# Redesigning a nanobody against a pentapeptide repeat protein

The target was a pentapeptide repeat-containing protein from Aurantimonadaceae.

Target sequence: MNFNVRPLAEARPPHEFDFEGAVLRTLDFTGINFTSANLKRTDARKTIFARVNFRNADLTGADLRGADLTGARNLTIEQLQSAVIDETTRLPDYIDRSKLTLAAAG

Starting nanobody, numbered sequentially along the chain: QVQLQESGGGLVQAGGSLRLSCAASGNIFSLRSMGWYRQAPGKEREFVAAISWSGSTVYADSVKGRFTISRDNAKNTVYLQMNSLKPEDTAVYYCASGTPRYWGQGTQVTVSS

Predicted complex (target, then binder):
């Protein structure tokens, strides 16, 4: 039996792009499709995520302080609550900031 | 553990083309997502392109339509085809694995006007 190097359905990884723990500070990802990306515990301070598609992306523990999420698509309150955000995080217009718990002022 | 070796850089005139290669060795799962980054003197390292294990690609806006990332899994090699090169593309180009945890040594690309 000759397997394709692509994962089988049962062995399929949960994320197409795996950035877990990566240092992304100040990088520019404008317009990139991060559907299902693993962004857990990334250092994404001041990272530009303008117009990025976050459908099903995992942002758990990602440090988004100072990040630019303006125009981000498919971003949810649950994803943002799982991450570290503060008053400097720029959010898309459809996100009601009053529903978020921000990082305590230091 | 993953080892990465970039090649294919050089001096090229504006409008020209280069093809960079990144030969990888190590655990196949460590090679699931591969990418290219670049760093010009005095600047932060910036994302250029990435390719997933299924062949999905993403590009920085500054290179869309000019650069193409591809991979040959049989050779554990990732490529960056760079067309319509501009002087602002001048940088050391780095191949990275695992969201850039493992880096190559870099290959210099210089685009003259």
């Amino acid at each position: 039996m000759n397997f394709n190097v692509r994962p089988l359905a049962e062995a399929r990884p949960p994320h197409e792009f795996d950035f877990e723990g990566a240092v992304l500070r100040t990088l520019d990802f404008t317009g990139i499709n991060f559907t299902s990306a693993n962004l857990k515990r990334t250092d994404a301070r001041k990272t530009i995520f303008a117009r990025v598609n976050f459908r099903n992306a995992d942002l758990t523990g990602a440090d988004l302080r100072g990040a630019d999420l303006t125009g981000a698509r498919n971003l949810t309150i649950e994803q943002l609550q799982s991450a570290v955000i503060d008053e400097t995080t720029r959010l898309p217009d459809y996100i009601d900031r009053s529903k978020l718990t921000l990082a305590a002022a230091g | 553990q993953v080892q990465l070796q970039e090649s294919g850089g050089g001096l090229v005139q504006a409008g020209g083309s280069l093809r960079l290669s990144c030969a990888a060795s190590g655990n196949i799962f460590s090679l699931r997502s591969m990418g290219w980054y670049r760093q010009a003197p005095g600047k932060e390292r910036e994302f250029v392109a990435a390719i997933s294990w299924s062949g999905s690609t993403v590009y920085a806006d500054s290179v869309k339509g000019r650069f193409t990332i591809s991979r040959d899994n049989a050779k554990n090699t990732v490529y960056l085809q760079m067309n319509s090169l501009k002087p602002e593309d001048t940088a050391v180009y780095y191949c990275a694995s695992g969201t850039p945890r493992y880096w190559g040594q870099g290959t210099q690309v210089t685009v003259s006007s």

All structures and outcomes described here were predicted by a structural model and were not verified by experiment.

## 1. Tyr59Ser/Gly98Asn

The nanobody's Tyr59, in CDR2, grazed target Ile32, and its Gly98, in CDR3, grazed target Asp18. The thing to know about this mutant is that it left predicted binding about the same, so the starting design remained the parent sequence.

Ser59 kept the glancing contact, Asn98 rested against target Phe19, and binder Thr99 gained a hydrogen bond to the backbone of target Glu20. These extra contacts brought no clear benefit.

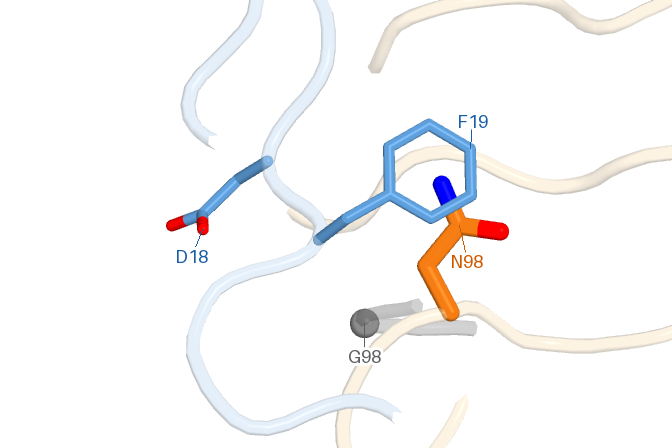
Gly98Asn, with the old residue in gray, the new side chain in orange, and target Asp18 and Phe19 in blue. Throughout, dashed lines are the polar contacts of just the one model drawn; the text follows the consensus of the predictions, so the two can differ.

## 2. Arg32His/Ser33Tyr/Gly98Leu

In CDR1, Arg32 had no lasting contact and Ser33 brushed target Phe17 and Asp18. Binder Gly98 also brushed that aspartate. Predicted binding with these changes worsened.

The mutant could not be placed reliably on the target. Tyrosine and leucine may have crowded two sites previously filled by very small residues.

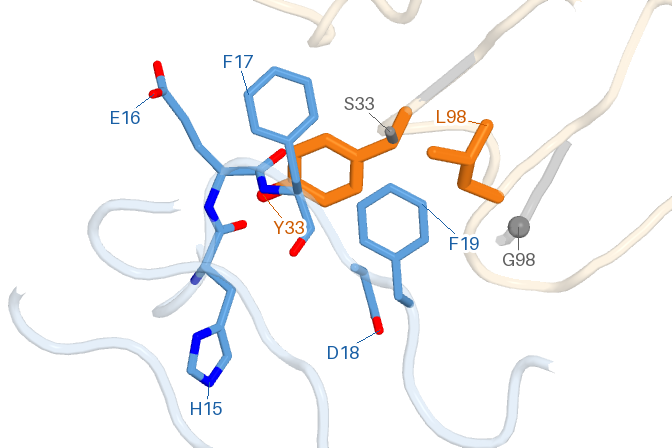
Ser33Tyr and Gly98Leu, overlaid on the parent's pose beside target His15 through Phe19.

## 3. Arg32Trp/Ser56His

Binder Arg32 lacked a steady partner, whereas Ser56, in CDR2, hydrogen-bonded to target Glu16. This mutant's modelled binding was weaker than that of the parent sequence.

No dependable binding position emerged. Either new ring might have been hard to accommodate, but there were no trustworthy contacts to show which.

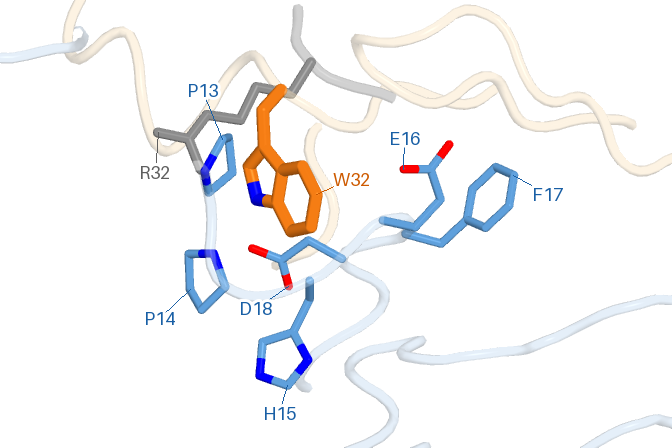
Arg32Trp with target Pro13 through Asp18.

## 4. Ser52Met/Trp53Ala/Thr99Val

In CDR2, Ser52 lay against target Phe17 and Trp53 skimmed target His15. In CDR3, Thr99 leaned on target Phe19. For this mutant, binding was expected to be far weaker than the parent's.

Its placement was uncertain. Lengthening one side chain, removing a large ring and trading a hydroxyl for a methyl could each have disturbed the fit.

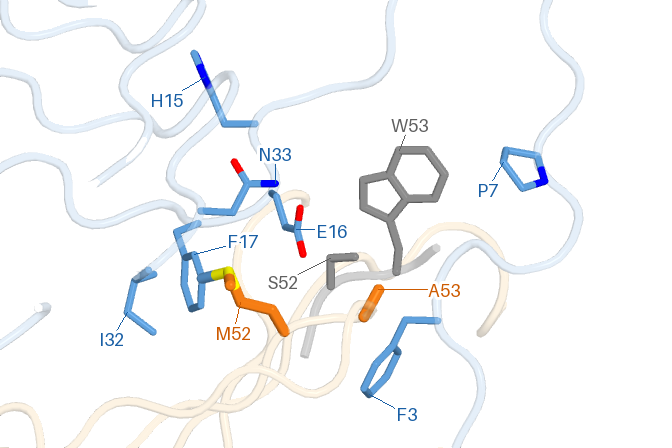
Ser52Met and Trp53Ala with target residues including His15, Glu16 and Phe17.

## 5. Ser52Leu/Ser54Asp

Of these two CDR2 serines, Ser52 touched target Phe17 and Ser54 made no steady contact. The computed verdict was strongly detrimental.

No convincing complex formed in the model. Leucine may have been too large beside the phenylalanine ring, and aspartate may have been repelled by target Glu16.

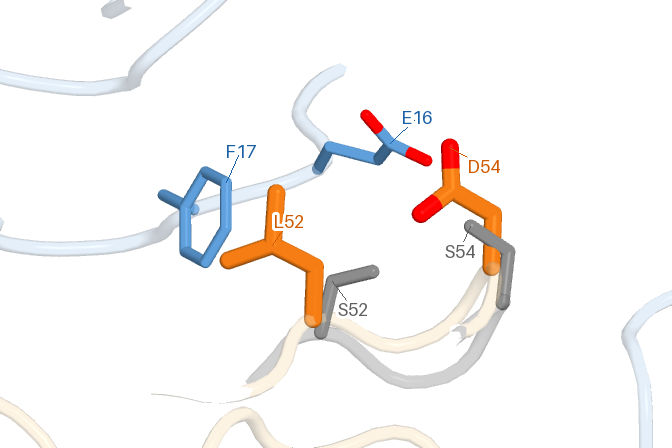
Ser52Leu/Ser54Asp, superimposed on the parent's pose with target Glu16 and Phe17.

## 6. Arg32Ile/Ser52Met

Hydrophobic residues replaced binder Arg32, which had no regular partner, and Ser52, which sat against target Phe17. The mutant was predicted to bind much less strongly than the parent sequence.

Its position on the target was unresolved. Both mutants carrying Met52 had fared badly with different companions, suggesting limited room at that site.

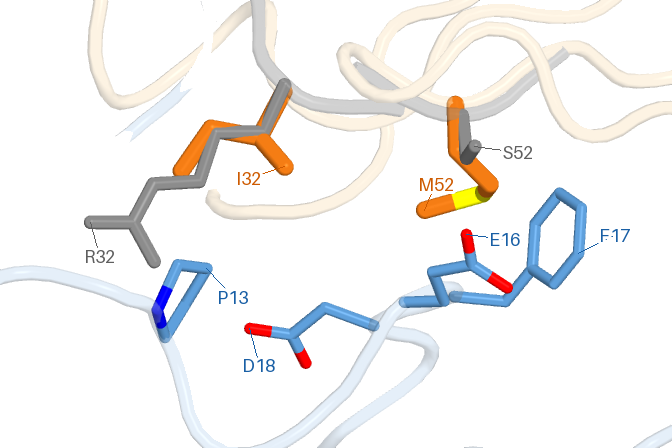
Arg32Ile/Ser52Met, laid over the parent's pose with target Pro13, Glu16, Phe17 and Asp18.

## 7. Ser33Gly/Val58Glu

Binder Ser33 lightly touched target Phe17 and Asp18, while Val58, in CDR2, pressed against the same phenylalanine. Together, the changes greatly weakened the predicted interaction.

There was no reliable pose to inspect. Putting a charge against a nonpolar ring on an acidic stretch of the target was plausibly costly, and glycine may also have loosened CDR1.

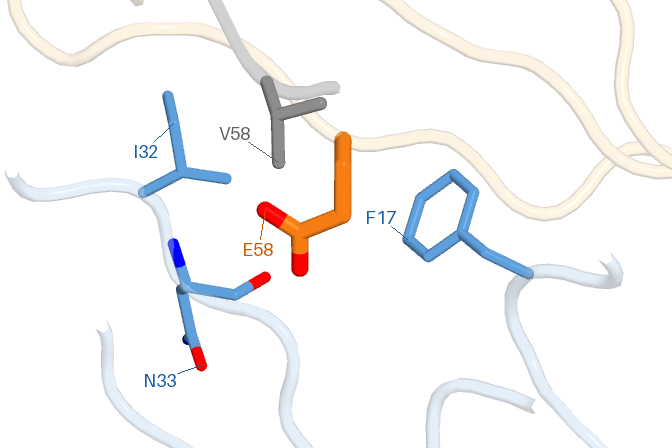
Val58Glu with target Phe17, Ile32 and Asn33.

## 8. Ser52Ile/Ser54Asp/Tyr59Leu

All three changes fell in CDR2, where Ser52 met target Phe17, Ser54 had no persistent contact, and Tyr59 grazed target Ile32. Modelled binding worsened sharply.

The mutant found no clear placement. Like mutant 5, it combined a bulky residue at binder position 52 with an acid at 54, so crowding and repulsion remained inseparable explanations.

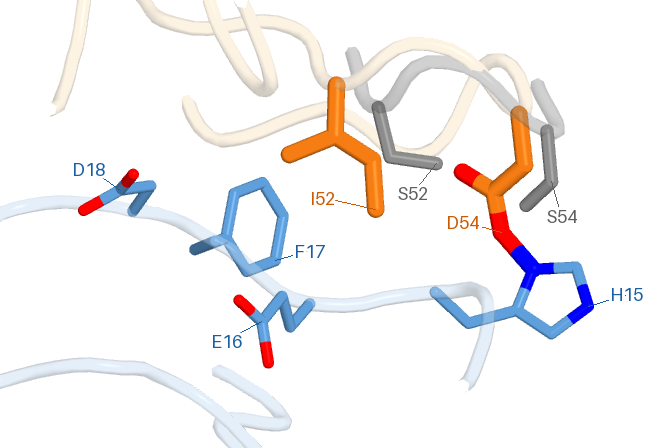
Ser52Ile and Ser54Asp with target His15 through Asp18.

## 9. Ala50Val/Gly98Leu

Ala50, in CDR2, nestled against target Phe17, and binder Gly98 just reached target Asp18. This mutant's computed binding was weaker than that of the parent sequence.

The complex was too uncertain to read. Valine's extra methyl groups may have crowded target Phe17, although Leu98, also present in mutant 2, could have been responsible.

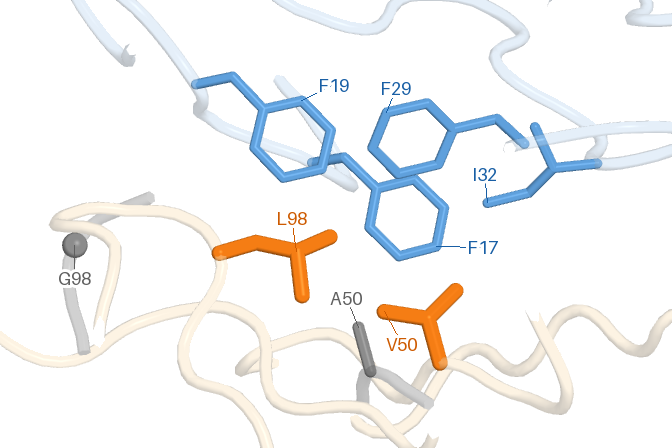
Ala50Val/Gly98Leu with target Phe17, Phe19, Phe29 and Ile32.

## 10. Ile51Leu/Ser52Ala/Ser54Thr

In CDR2, Ile51 skimmed target Phe17, Ser52 rested on it, and Ser54 had no steady partner. For this mutant, binding was expected to be on par with the parent's, and the changes were not kept.

Leu51 still skimmed the ring, Ala52 sat against target Glu16 and Phe17, and Thr54 brushed that glutamate. The tolerance of alanine suggested that compactness mattered more than a hydroxyl at binder position 52.

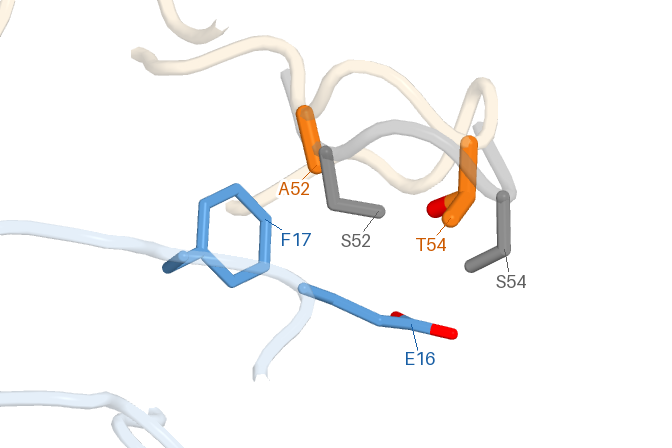
Ser52Ala and Ser54Thr with target Glu16 and Phe17.

## 11. Arg32Ser/Pro100Gln

Binder Arg32 made no lasting contact, and Pro100, in CDR3, only grazed target Ala22. The predicted verdict was strongly beneficial, and this mutant became the parent sequence.

Gln100 lay against target Ala22 and hydrogen-bonded to the backbone of target Val23, while Ser32 brushed target Asp18. Elsewhere in the binder, Ser33 settled against target Phe17, Ser52 hydrogen-bonded to target Glu16, and Thr99 formed a backbone-to-backbone hydrogen bond with target Asp18.

Glutamine offered reach and an amide that proline's ring lacked, and removing arginine may have let CDR1 sit closer. Either change, or both, could have produced the gain.

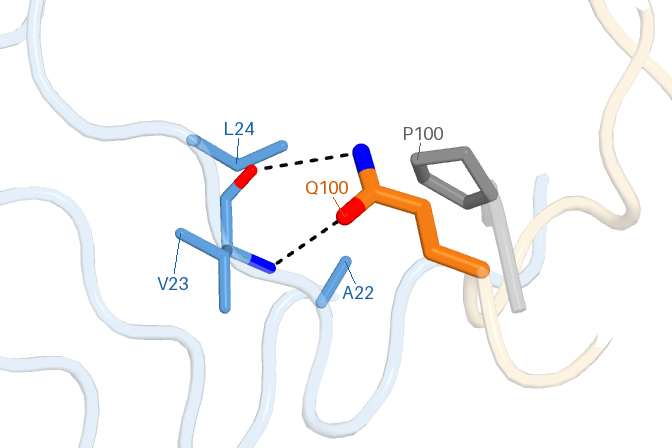
Pro100Gln with target Ala22, Val23 and Leu24.

## 12. Leu31Met/Ser52Thr/Ser56Asn

In the new parent, Leu31 of CDR1 had no regular contact, while Ser52 and Ser56 each hydrogen-bonded to target Glu16 and touched target Phe17. The mutant was predicted to bind more strongly and took over as the parent sequence.

Thr52 rested against target Glu16 and Phe17, Asn56 only grazed the ring, and Met31 remained unengaged. Hydrogen bonds to the glutamate disappeared from binder positions 52, 54 and 56, so the contacts did not readily explain the gain. Threonine's added methyl may have improved the fit.

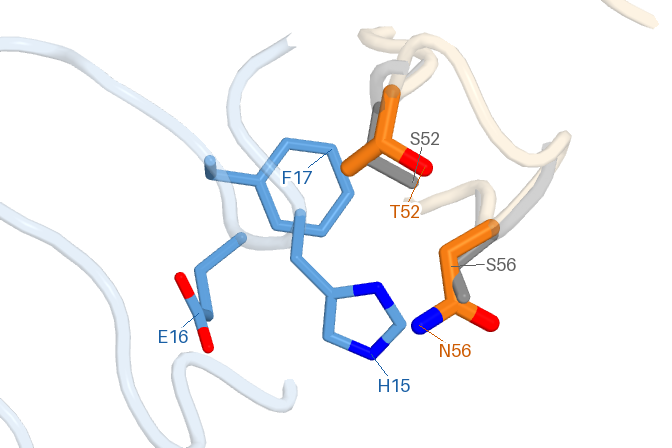
Ser52Thr and Ser56Asn with target His15, Glu16 and Phe17, the old binder overlaid on the new pose.

## 13. Ser32Asn/Ser33Val/Thr52Val

Binder Ser32 now touched target Pro14, and Ser33 met target Phe17 while hydrogen-bonding to the backbone of target Asp18. Binder Thr52 lay against target Glu16 and Phe17. These changes severely weakened the modelled interaction.

No trustworthy pose remained. Valine could not have replaced a hydrogen bond made by Ser33's hydroxyl, a plausible cost, though all three changes removed a hydroxyl from the interface.

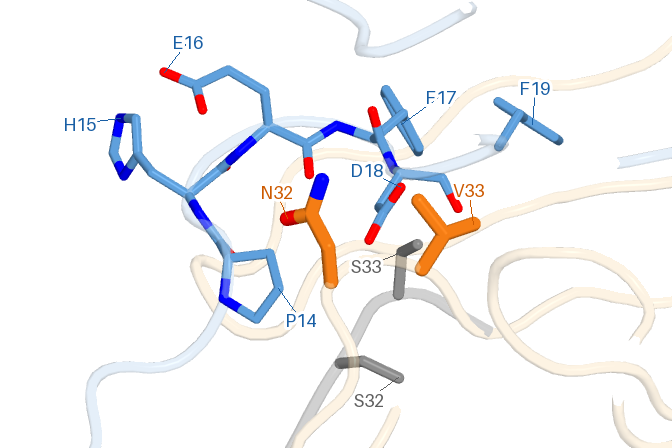
Ser32Asn and Ser33Val, placed on the parent's pose beside target Pro14 through Phe19.

## 14. Ala50Tyr/Gln100Val

Binder Ala50 abutted target Phe17, and Gln100 engaged target Ala22 and the backbone of target Val23. Predicted binding with this pair fell steeply.

The mutant's orientation was undetermined. Tyrosine probably overfilled alanine's space, while valine lacked glutamine's length and hydrogen-bonding amide.

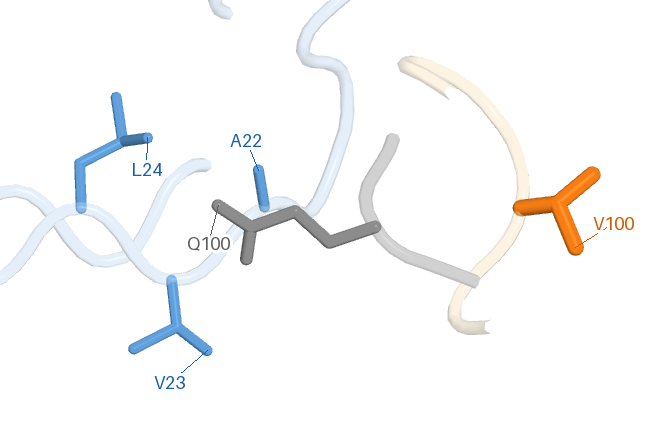
Gln100Val, overlaid on the parent's pose with target Ala22, Val23 and Leu24.

## 15. Ile51Asp/Thr52Asn/Arg101Tyr

Binder Ile51 brushed target Phe17, Thr52 sat against target Glu16 and Phe17, and Arg101, in CDR3, had no steady partner. This mutant's computed binding was far weaker than that of the parent sequence.

The nanobody shifted. Asn52 hydrogen-bonded to the backbone of target Glu16, and Tyr101 to that of target Gly21, while Asp51 made no lasting contact. Binder Tyr37 met target Phe29, and binder Arg45 engaged target Leu27 and Asp28.

However, the binder's Arg45 and Gln100 both lost their hydrogen bonds to the backbone of target Val23. That loss, or a charge at the normally inward-facing binder position 51, may have outweighed the new contacts.

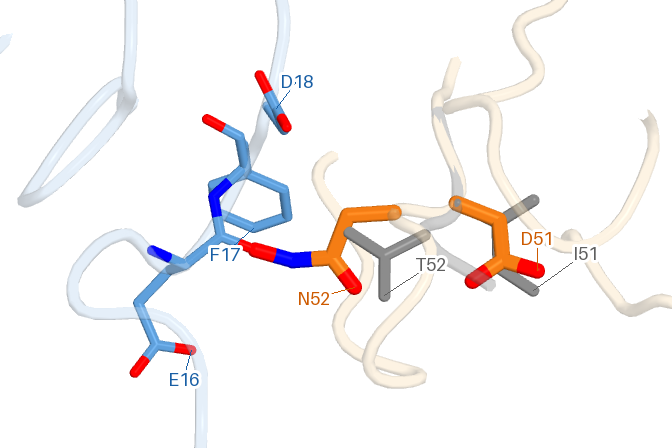
Ile51Asp and Thr52Asn with target Glu16, Phe17 and Asp18, the old binder superimposed on the new pose.

## 16. Met31Leu/Trp53Arg

Binder Met31 had no persistent contact, while Trp53 lay against target Pro13. For this mutant, binding was expected to be far weaker than the parent's.

The nanobody adopted another pose, in which neither new residue steadily touched the target. Since Leu31 had been tolerated in earlier parents, losing the contact between tryptophan's flat ring and proline was the likelier cause.

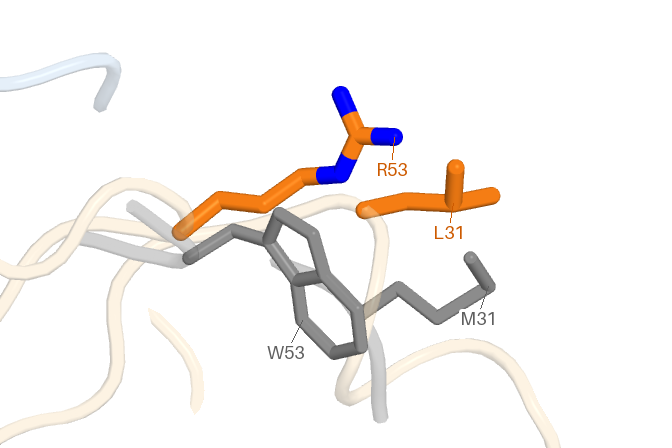
Met31Leu/Trp53Arg, with the old binder laid over the new pose and no target residue near enough to draw.

## What this target wants from a binder

The best design was mutant 12, which carried Leu31Met/Arg32Ser/Ser52Thr/Ser56Asn/Pro100Gln. It had a confidently modelled interface and was predicted to bind far better than the starting nanobody.

Its sequence: QVQLQESGGGLVQAGGSLRLSCAASGNIFSMSSMGWYRQAPGKEREFVAAITWSGNTVYADSVKGRFTISRDNAKNTVYLQMNSLKPEDTAVYYCASGTQRYWGQGTQVTVSS

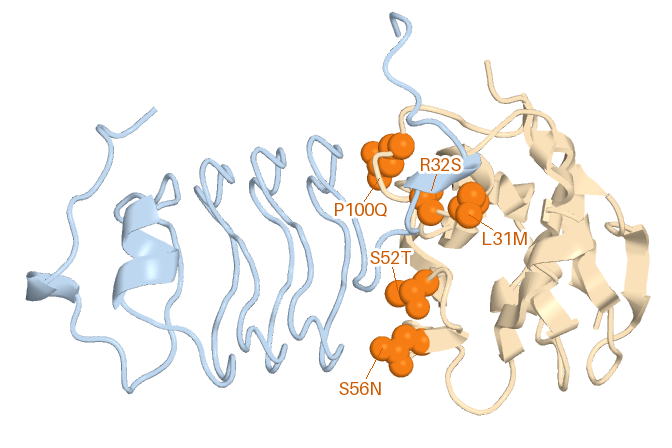
The whole complex, with the target in pale blue, the binder in pale orange and side chains that differ from the start as orange spheres.

The predictions favored compact residues around target Phe17: serine at binder position 33, alanine at 50, threonine at 52 (where serine and alanine also fitted) and nonpolar valine at 58. Nearby, the binder's small Ser32 and aromatic Trp53 met target Pro14 and Pro13, respectively.

They also favored hydrogen bonds to the backbone of the target's loops, from binder Ser33 and Thr99 to target Asp18, and from the long, polar Gln100 and Arg45 to target Val23. Hydrogen bonds to target Glu16 appeared dispensable. The framework completed the interface, with aromatic Tyr37 on target Leu27, Phe47 on target Phe29 and Ile32, and Glu44 hydrogen-bonded to target Thr26. These framework positions were never varied.

The predictions disfavored mutants with bulky residues at binder positions 32, 50 or 52, leucine at 98, acids at 51, 54 or 58, or replacements for Ser33, Trp53 or Gln100. Because every mutant combined changes, these preferences remained inferences. Overall, the model favored a binder that left room for target Phe17 and reached the neighboring backbone with polar groups.